Our target was a TetR/AcrR family transcriptional regulator from Clostridiaceae.

Target sequence: MPPAAKINRDMVVHAGFELIREQGIDCVSARSLADKLNCSVKPLFRLYENMDACKADIMTEVYNFYNNFMEKRIKLDDQLLTISLAYTELAQTEHNLFQAMFVSNLNTSWSVADVLEAEWNQGVIEQTMIRYNISRTCAKKLFRDTWLYTHGVATQIYGNAIVLSSEEITDLITHAIKCFMKGE

Starting minibinder sequence: MSEELIEAARELQRLLRRMAERSPPGQREQLRRLESMAREIEELVRRGASREELFRAYDRLNKAVNRFSFMMSLDDAIKVFQQLKKIRDEIQ

Modelled complex:
Amino acid sequence: MPPAAKINRDMVVHAGFELIREQGIDCVSARSLADKLNCSVKPLFRLYENMDACKADIMTEVYNFYNNFMEKRIKLDDQLLTISLAYTELAQTEHNLFQAMFVSNLNTSWSVADVLEAEWNQGVIEQTMIRYNISRTCAKKLFRDTWLYTHGVATQIYGNAIVLSSEEITDLITHAIKCFMKGE
Amino acid sequence: MSEELIEAARELQRLLRRMAERSPPGQREQLRRLESMAREIEELVRRGASREELFRAYDRLNKAVNRFSFMMSLDDAIKVFQQLKKIRDEIQ
């Protein structure tokens, strides 16, 4: 057994991230992490008081991946559409990470109103006003309806209930946005 | 360790304070609480707190930030998590 390397928190977090990505968040345990790291469970509990603390650190890495994934795909001149497309692409290509973030949600108390008031949404809402030449009230409704529709599409994709091409997804979301605008 | 940890905690405080100034009242209150938690880490470092005590404070802050992350812009979230990672790494 090599005595040189000590297991640290960064190694545990990276192993946990890869485990979620490969097998899903429900597979994360002290045993599965120890197996992935080729160590006993003892180093894990030396670093983390409990698995709840460990999983919180792992989820931070998942959010970091998500933020970078989205940043690379969002286009400033069409944020509503490109955010929606990136979201469904995540479900398609990273279904286990999508599940961990958006399906296996650990209860939030955020209402629809809270989400619409979030700082990151204000930029998207303002750009939507400009792109479609509509009021803020209309842009908020368009954002809300598109977000809920897109999430519905993404959950069908991540669960393998429906297989859709990138072109079909683009057509579905583009059509939905057009329909939602006419309803206002 | 102490210098880098203090600097990361202070930068996180500045980020959260600026976010609070831009945010609606409900979110502002939560962001000021997060800022206070980051300040606690700086204070613990200055008092020579144990690595265990520092990590517990980090864990509380990290969990609170994770719950609030849905409300952050991508740009702010990246910067905030960057400082959290620095804090965690410096405690190790």

Every structure and every change in binding was predicted by computation, and none was checked by experiment.

## Mutant 1: Q30F

We began with Q30F, in the binder's second helix, which gave a large predicted loss in binding. The glutamine had rested against the target's W110. A phenylalanine might seem a natural partner for a tryptophan, but this mutant could not be placed reliably on the target, so we had no new contacts to explain the result. The starting design remained the parent, the design on which the next mutant was built.

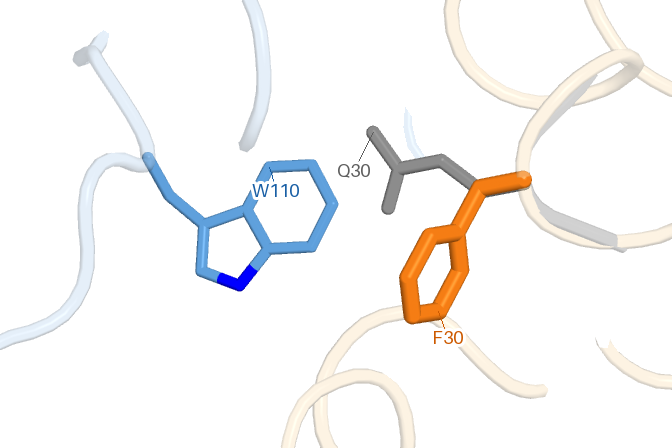
Q30F is shown near the target's W110, with the mutant laid onto the parent's pose, the old side chain in gray, the new one in orange and the target residue in blue. Only one of the repeated predictions is pictured each time, with dashes for its possible hydrogen bonds; only those that persist from model to model count as bonds in the text.

## Mutant 2: M71K

In helix 3, M71K brought a predicted gain. The methionine had lain against the target's W110, D114 and A118, whereas the lysine only grazed D114 and W120. Elsewhere, the binder's D59 formed a salt bridge with the target's R9, and binder residues S69 and F70 settled against the target's Y63 and W110, respectively. In exchange, the binder's F55 left the target's Y48, and its K63 lost a salt bridge to D52 and a contact with A56.

A positive charge may have suited the neighborhood of the acidic D114, or removing the methionine may have let F70 reach W110. This mutant became the parent.

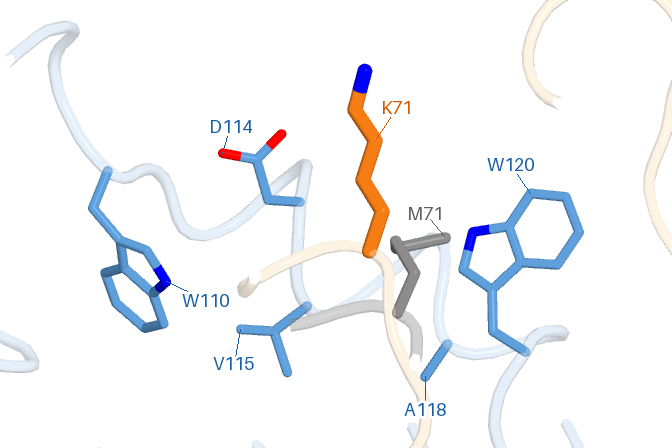
M71K is shown among the target's W110, D114, V115, A118 and W120.

## Mutant 3: S73H

A large predicted loss followed from S73H, in the loop between helices 3 and 4. The serine had only brushed the target's W120, and the histidine made fuller contact with it, so the contacts alone did not account for the loss. Perhaps a bulky ring was hard to accommodate in this short turn. We kept the parent.

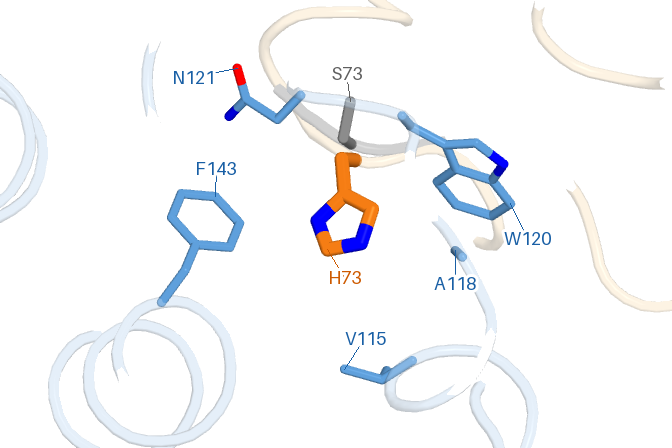
S73H is shown with the target's A118, W120 and N121, the parent binder laid onto the mutant's pose.

## Mutant 4: N62D

Back in helix 3, the substitution N62D produced a large predicted loss. The asparagine had made hydrogen bonds to the target's T60 and to the backbone of its A56. For the mutant, no dependable binding arrangement emerged.

Consider how the two side chains differ. They have almost the same shape, but aspartate has no amide to donate a hydrogen bond, and its negative charge would have sat near the target's D57. Either difference could have unsettled the interface, and N62 stayed.

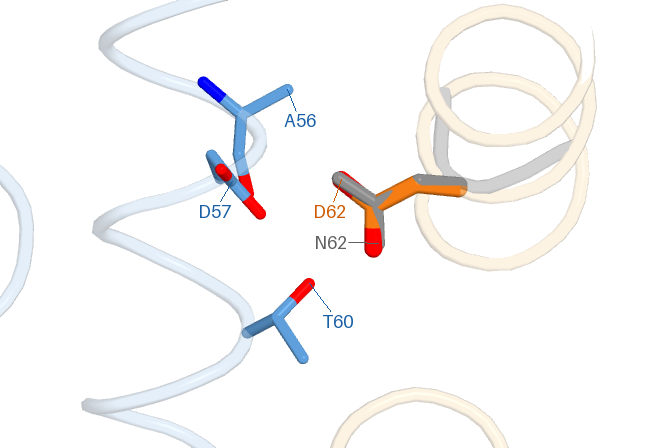
N62D is shown beside the target's A56, D57 and T60, with the mutant laid onto the parent's pose.

## Mutant 5: S69A and S73G

Here S69A, in helix 3, came together with S73G, in the following loop, and the pair yielded a predicted gain. Serine 69 had both leaned on the target's Y63 and hydrogen-bonded to it, and the alanine kept the packing without the bond. At position 73, a faint contact with the target's W120 gave way to an equally faint one with E119.

Alanine generally favors a helix, and glycine can ease a tight turn, which would also fit the result with histidine at 73. But neither substitution was tested alone, so we could not assign the credit. Both joined M71K in the new parent.

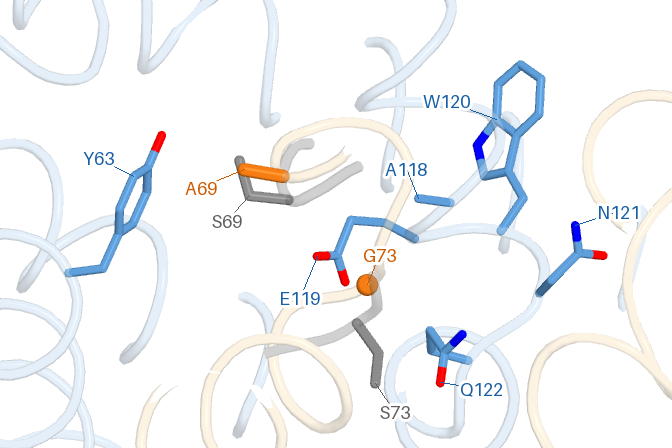
S69A and S73G are shown with the target's Y63 and the stretch from A118 to Q122.

## Mutant 6: I78R

Moving to helix 4, we saw a predicted gain with I78R. The isoleucine had sat against the target's N67 and E71, and the arginine kept both partners. Farther away, the binder's R67 picked up a backbone hydrogen bond with the target's T108, and its F70 also came to rest on T108.

A long, positively charged side chain plausibly suited an amide and an acid better than a purely hydrophobic one did, although no salt bridge to E71 appeared. I78R was carried forward into the parent.

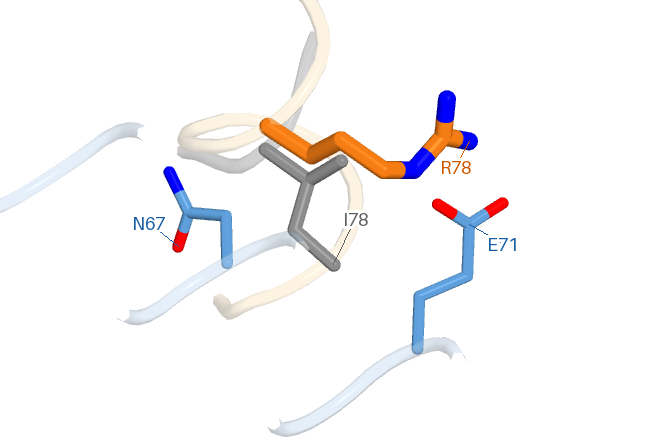
I78R is shown next to the target's N67 and E71.

## Mutant 7: D76L

With D76L, near the start of helix 4, the outcome was a large predicted loss. The aspartate had hydrogen-bonded to the target's Q122. The leucine lay against W120 instead, and the binder shifted on the target. Binder residues M19, R22 and Q27 gained contacts with the target's W120, E119 and W110, respectively, while R67, F70 and K71 lost their links to T108, W110 and D114.

It seemed that the new hydrophobic contact favored a pose that loosened the end of helix 3. The parent kept its aspartate.

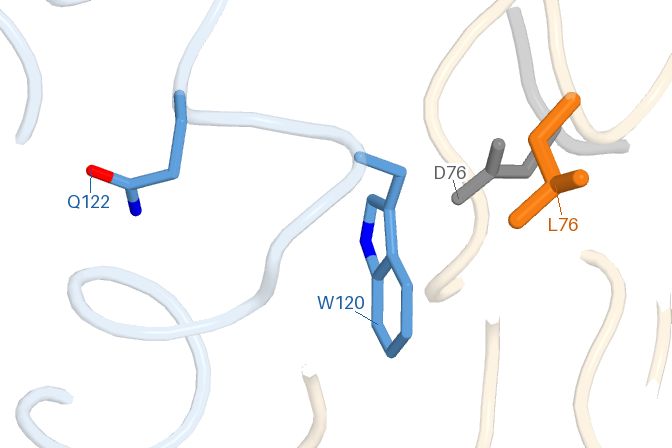
D76L is shown with the target's W120 and Q122.

## Mutant 8: N66G

Removing a side chain from helix 3, through N66G, led to a large predicted loss. The asparagine had fitted against the target's A56 and Y63 and hydrogen-bonded to T60, whereas glycine scarcely reached Y63 and W110. The binder also lost contacts from K63 to the target's A53, and from R67 and F70 to T108. New polar links to the target's E117 and E119 evidently did not compensate.

Glycine probably left a gap in the middle of the interface, and it may have weakened the helix too. This substitution was dropped.

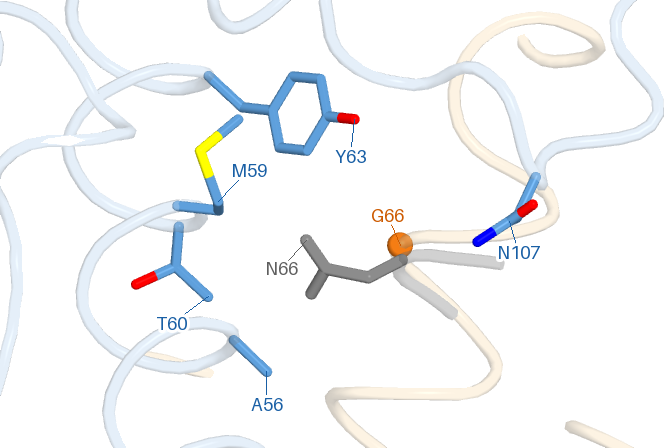
N66G is shown among the target's A56, M59, T60, Y63 and N107.

## Mutant 9: D75N

Predicted binding was essentially unchanged by D75N, early in helix 4. Aspartate and asparagine alike only skimmed the target's Q122, which suggested that the charge mattered little at so marginal a contact. The parent stayed as it was.

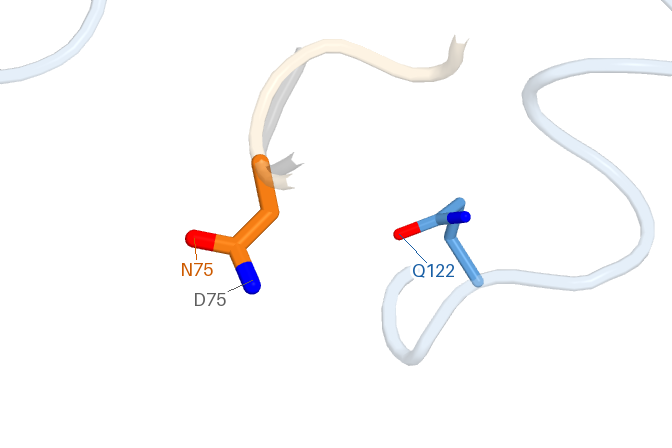
D75N is shown near the target's Q122.

## Mutant 10: K63I and F81S

Combining K63I in helix 3 with F81S in helix 4 resulted in a large predicted loss. The isoleucine kept the lysine's contacts with the target's D52 and A53. The phenylalanine, however, had covered the target's T60 and Y63 and made a backbone hydrogen bond with N64, and the serine made only glancing contacts there. Binder residues R67, R78 and Q82 also lost links to the target's T108, E71 and N64, while P24 and N62 gained packing against E117 and A56.

Losing the aromatic ring looked like the likelier cause, but the two substitutions were never separated. Neither was kept.

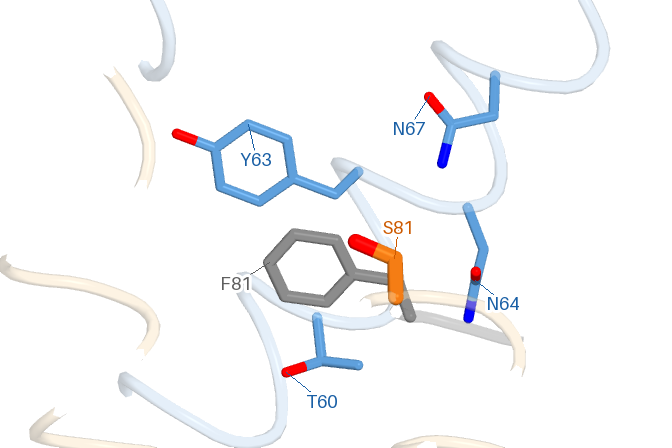
F81S is shown with the target's T60, Y63, N64 and N67.

## Mutant 11: F55R

F55R, in helix 3, made no real difference to predicted binding. The phenylalanine had lain along the target's R9, and the arginine did too, now bringing two positive charges together. Meanwhile, the binder's R88 gained a contact with the target's D57 and a salt bridge with E61, and its Q92 lost hydrogen bonds to the backbone of the target's R9 and D10. These changes may have roughly cancelled, and the parent retained F55.

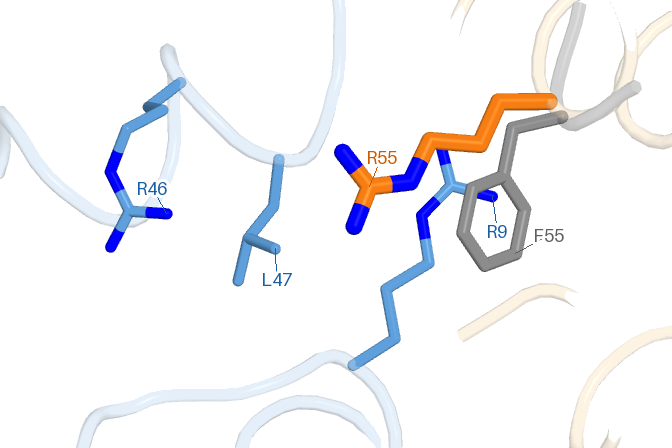
F55R is shown beside the target's R9, R46 and L47.

## Mutant 12: A77F

Neither a gain nor a loss was predicted for A77F, in helix 4. The alanine had hardly reached the target's N67, while the phenylalanine pressed against both N67 and Y63. The binder's K85 gained a contact with the target's N64 and its R88 a salt bridge with E61, but its L74 came away from M70. The ring apparently fitted by trading one contact for others, and it was not adopted.

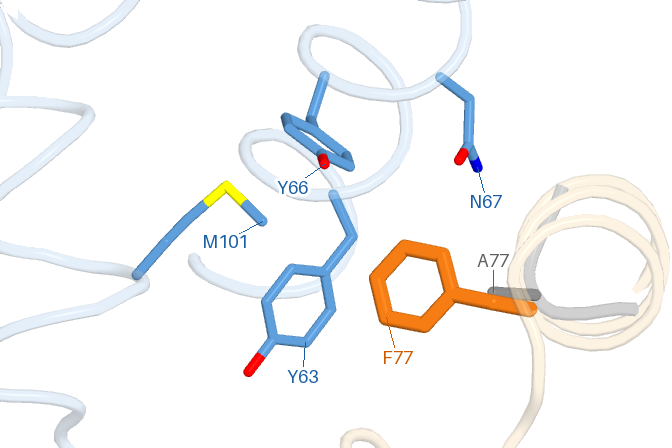
A77F is shown among the target's Y63, Y66, N67 and M101.

## Mutant 13: P24I

In the loop between helices 1 and 2, P24I left predicted binding about level. Both side chains made only a passing contact with the target's E117. The binder's R67 and F70 lost their links to the target's T108, and its R78 parted from E71. That was a useful caution: these contacts had also vanished in mutants with large predicted losses, so their disappearance alone probably did not explain those outcomes. The proline stayed.

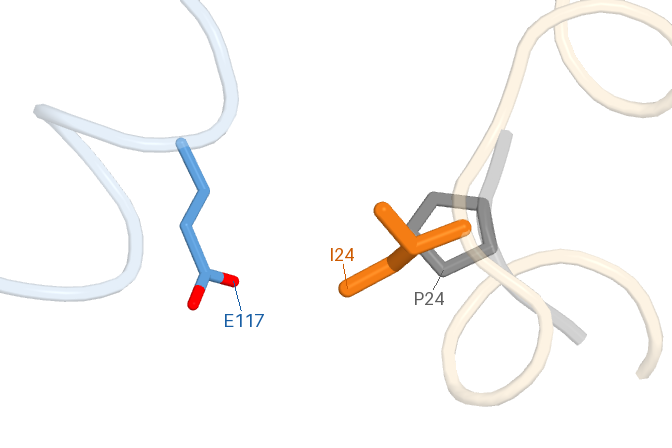
P24I is shown near the target's E117.

## Mutant 14: R22H

The prediction held about steady with R22H, in helix 1. The arginine had lightly touched the target's N121 and Q122, and the histidine just brushed N121. In this parent, the position seemed too peripheral to matter much, and we kept the arginine.

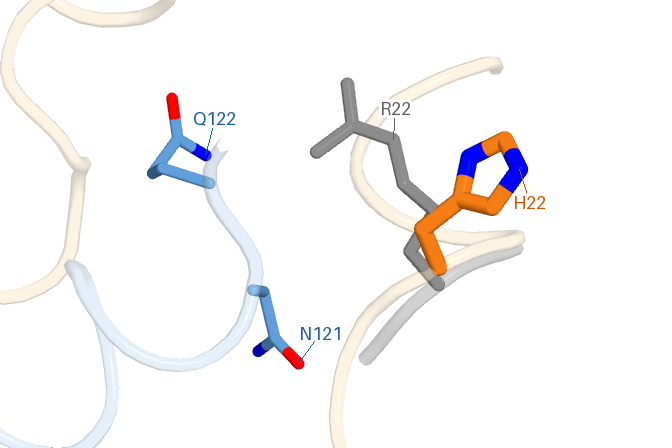
R22H is shown with the target's N121 and Q122.

## Mutant 15: K63Q

K63Q, in helix 3, gave no appreciable predicted change. The lysine had rested on the target's D52 and A53, and the glutamine rested on A53 and A56. A positive charge therefore seemed dispensable here, even beside an aspartate. The parent was retained.

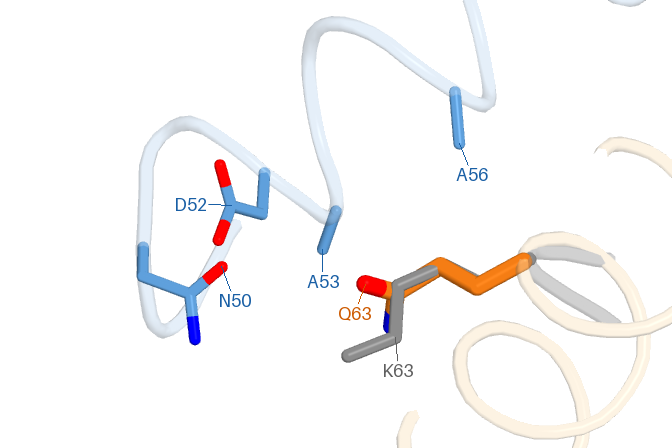
K63Q is shown alongside the target's N50, D52, A53 and A56.

## What the predictions favored

The best design overall was mutant 6, carrying M71K, S69A, S73G and I78R. It showed a large predicted gain over the starting design, and its interface was modelled with confidence.

Final sequence: MSEELIEAARELQRLLRRMAERSPPGQREQLRRLESMAREIEELVRRGASREELFRAYDRLNKAVNRFAFKMGLDDARKVFQQLKKIRDEIQ

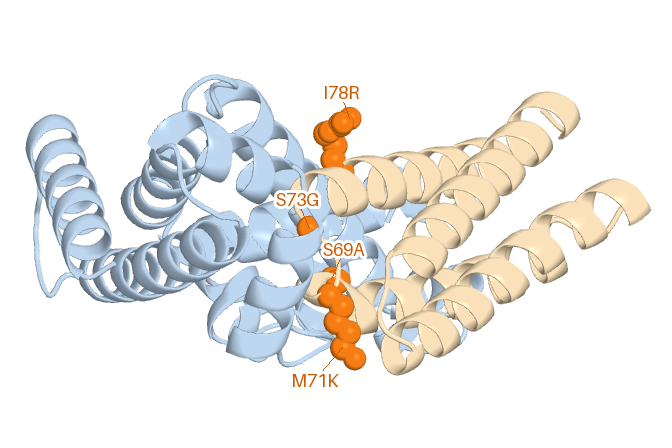
The whole final complex is shown with the target in pale blue, the binder in pale orange and the side chains that differ from the start as orange spheres.

So what did this target want from a binder? The predictions favored an interface carried by helices 3 and 4. At its center were the binder's neutral amides N62 and N66, both hydrogen-bonding to the target's T60. Aromatic rings lay nearby, with the binder's F81 on the target's T60 and Y63, and its F70 on F102, T108 and W110. Bear in mind that F81 was changed only in a pair, and F70 never.

Around that center, the predictions favored long, positive side chains at binder positions 71 and 78, near the target's acidic D114 and E71. They also favored small residues at 69 and 73, taken together, and a hydrogen-bonding aspartate over leucine at 76. Positions 22, 24, 55, 63, 75 and 77 each tolerated a substitution without predicted benefit.

The things to avoid, by these predictions, were an acid at 62, glycine at 66, a bulky ring at 30 or 73, a hydrophobic residue at 76, and probably a small side chain at 81.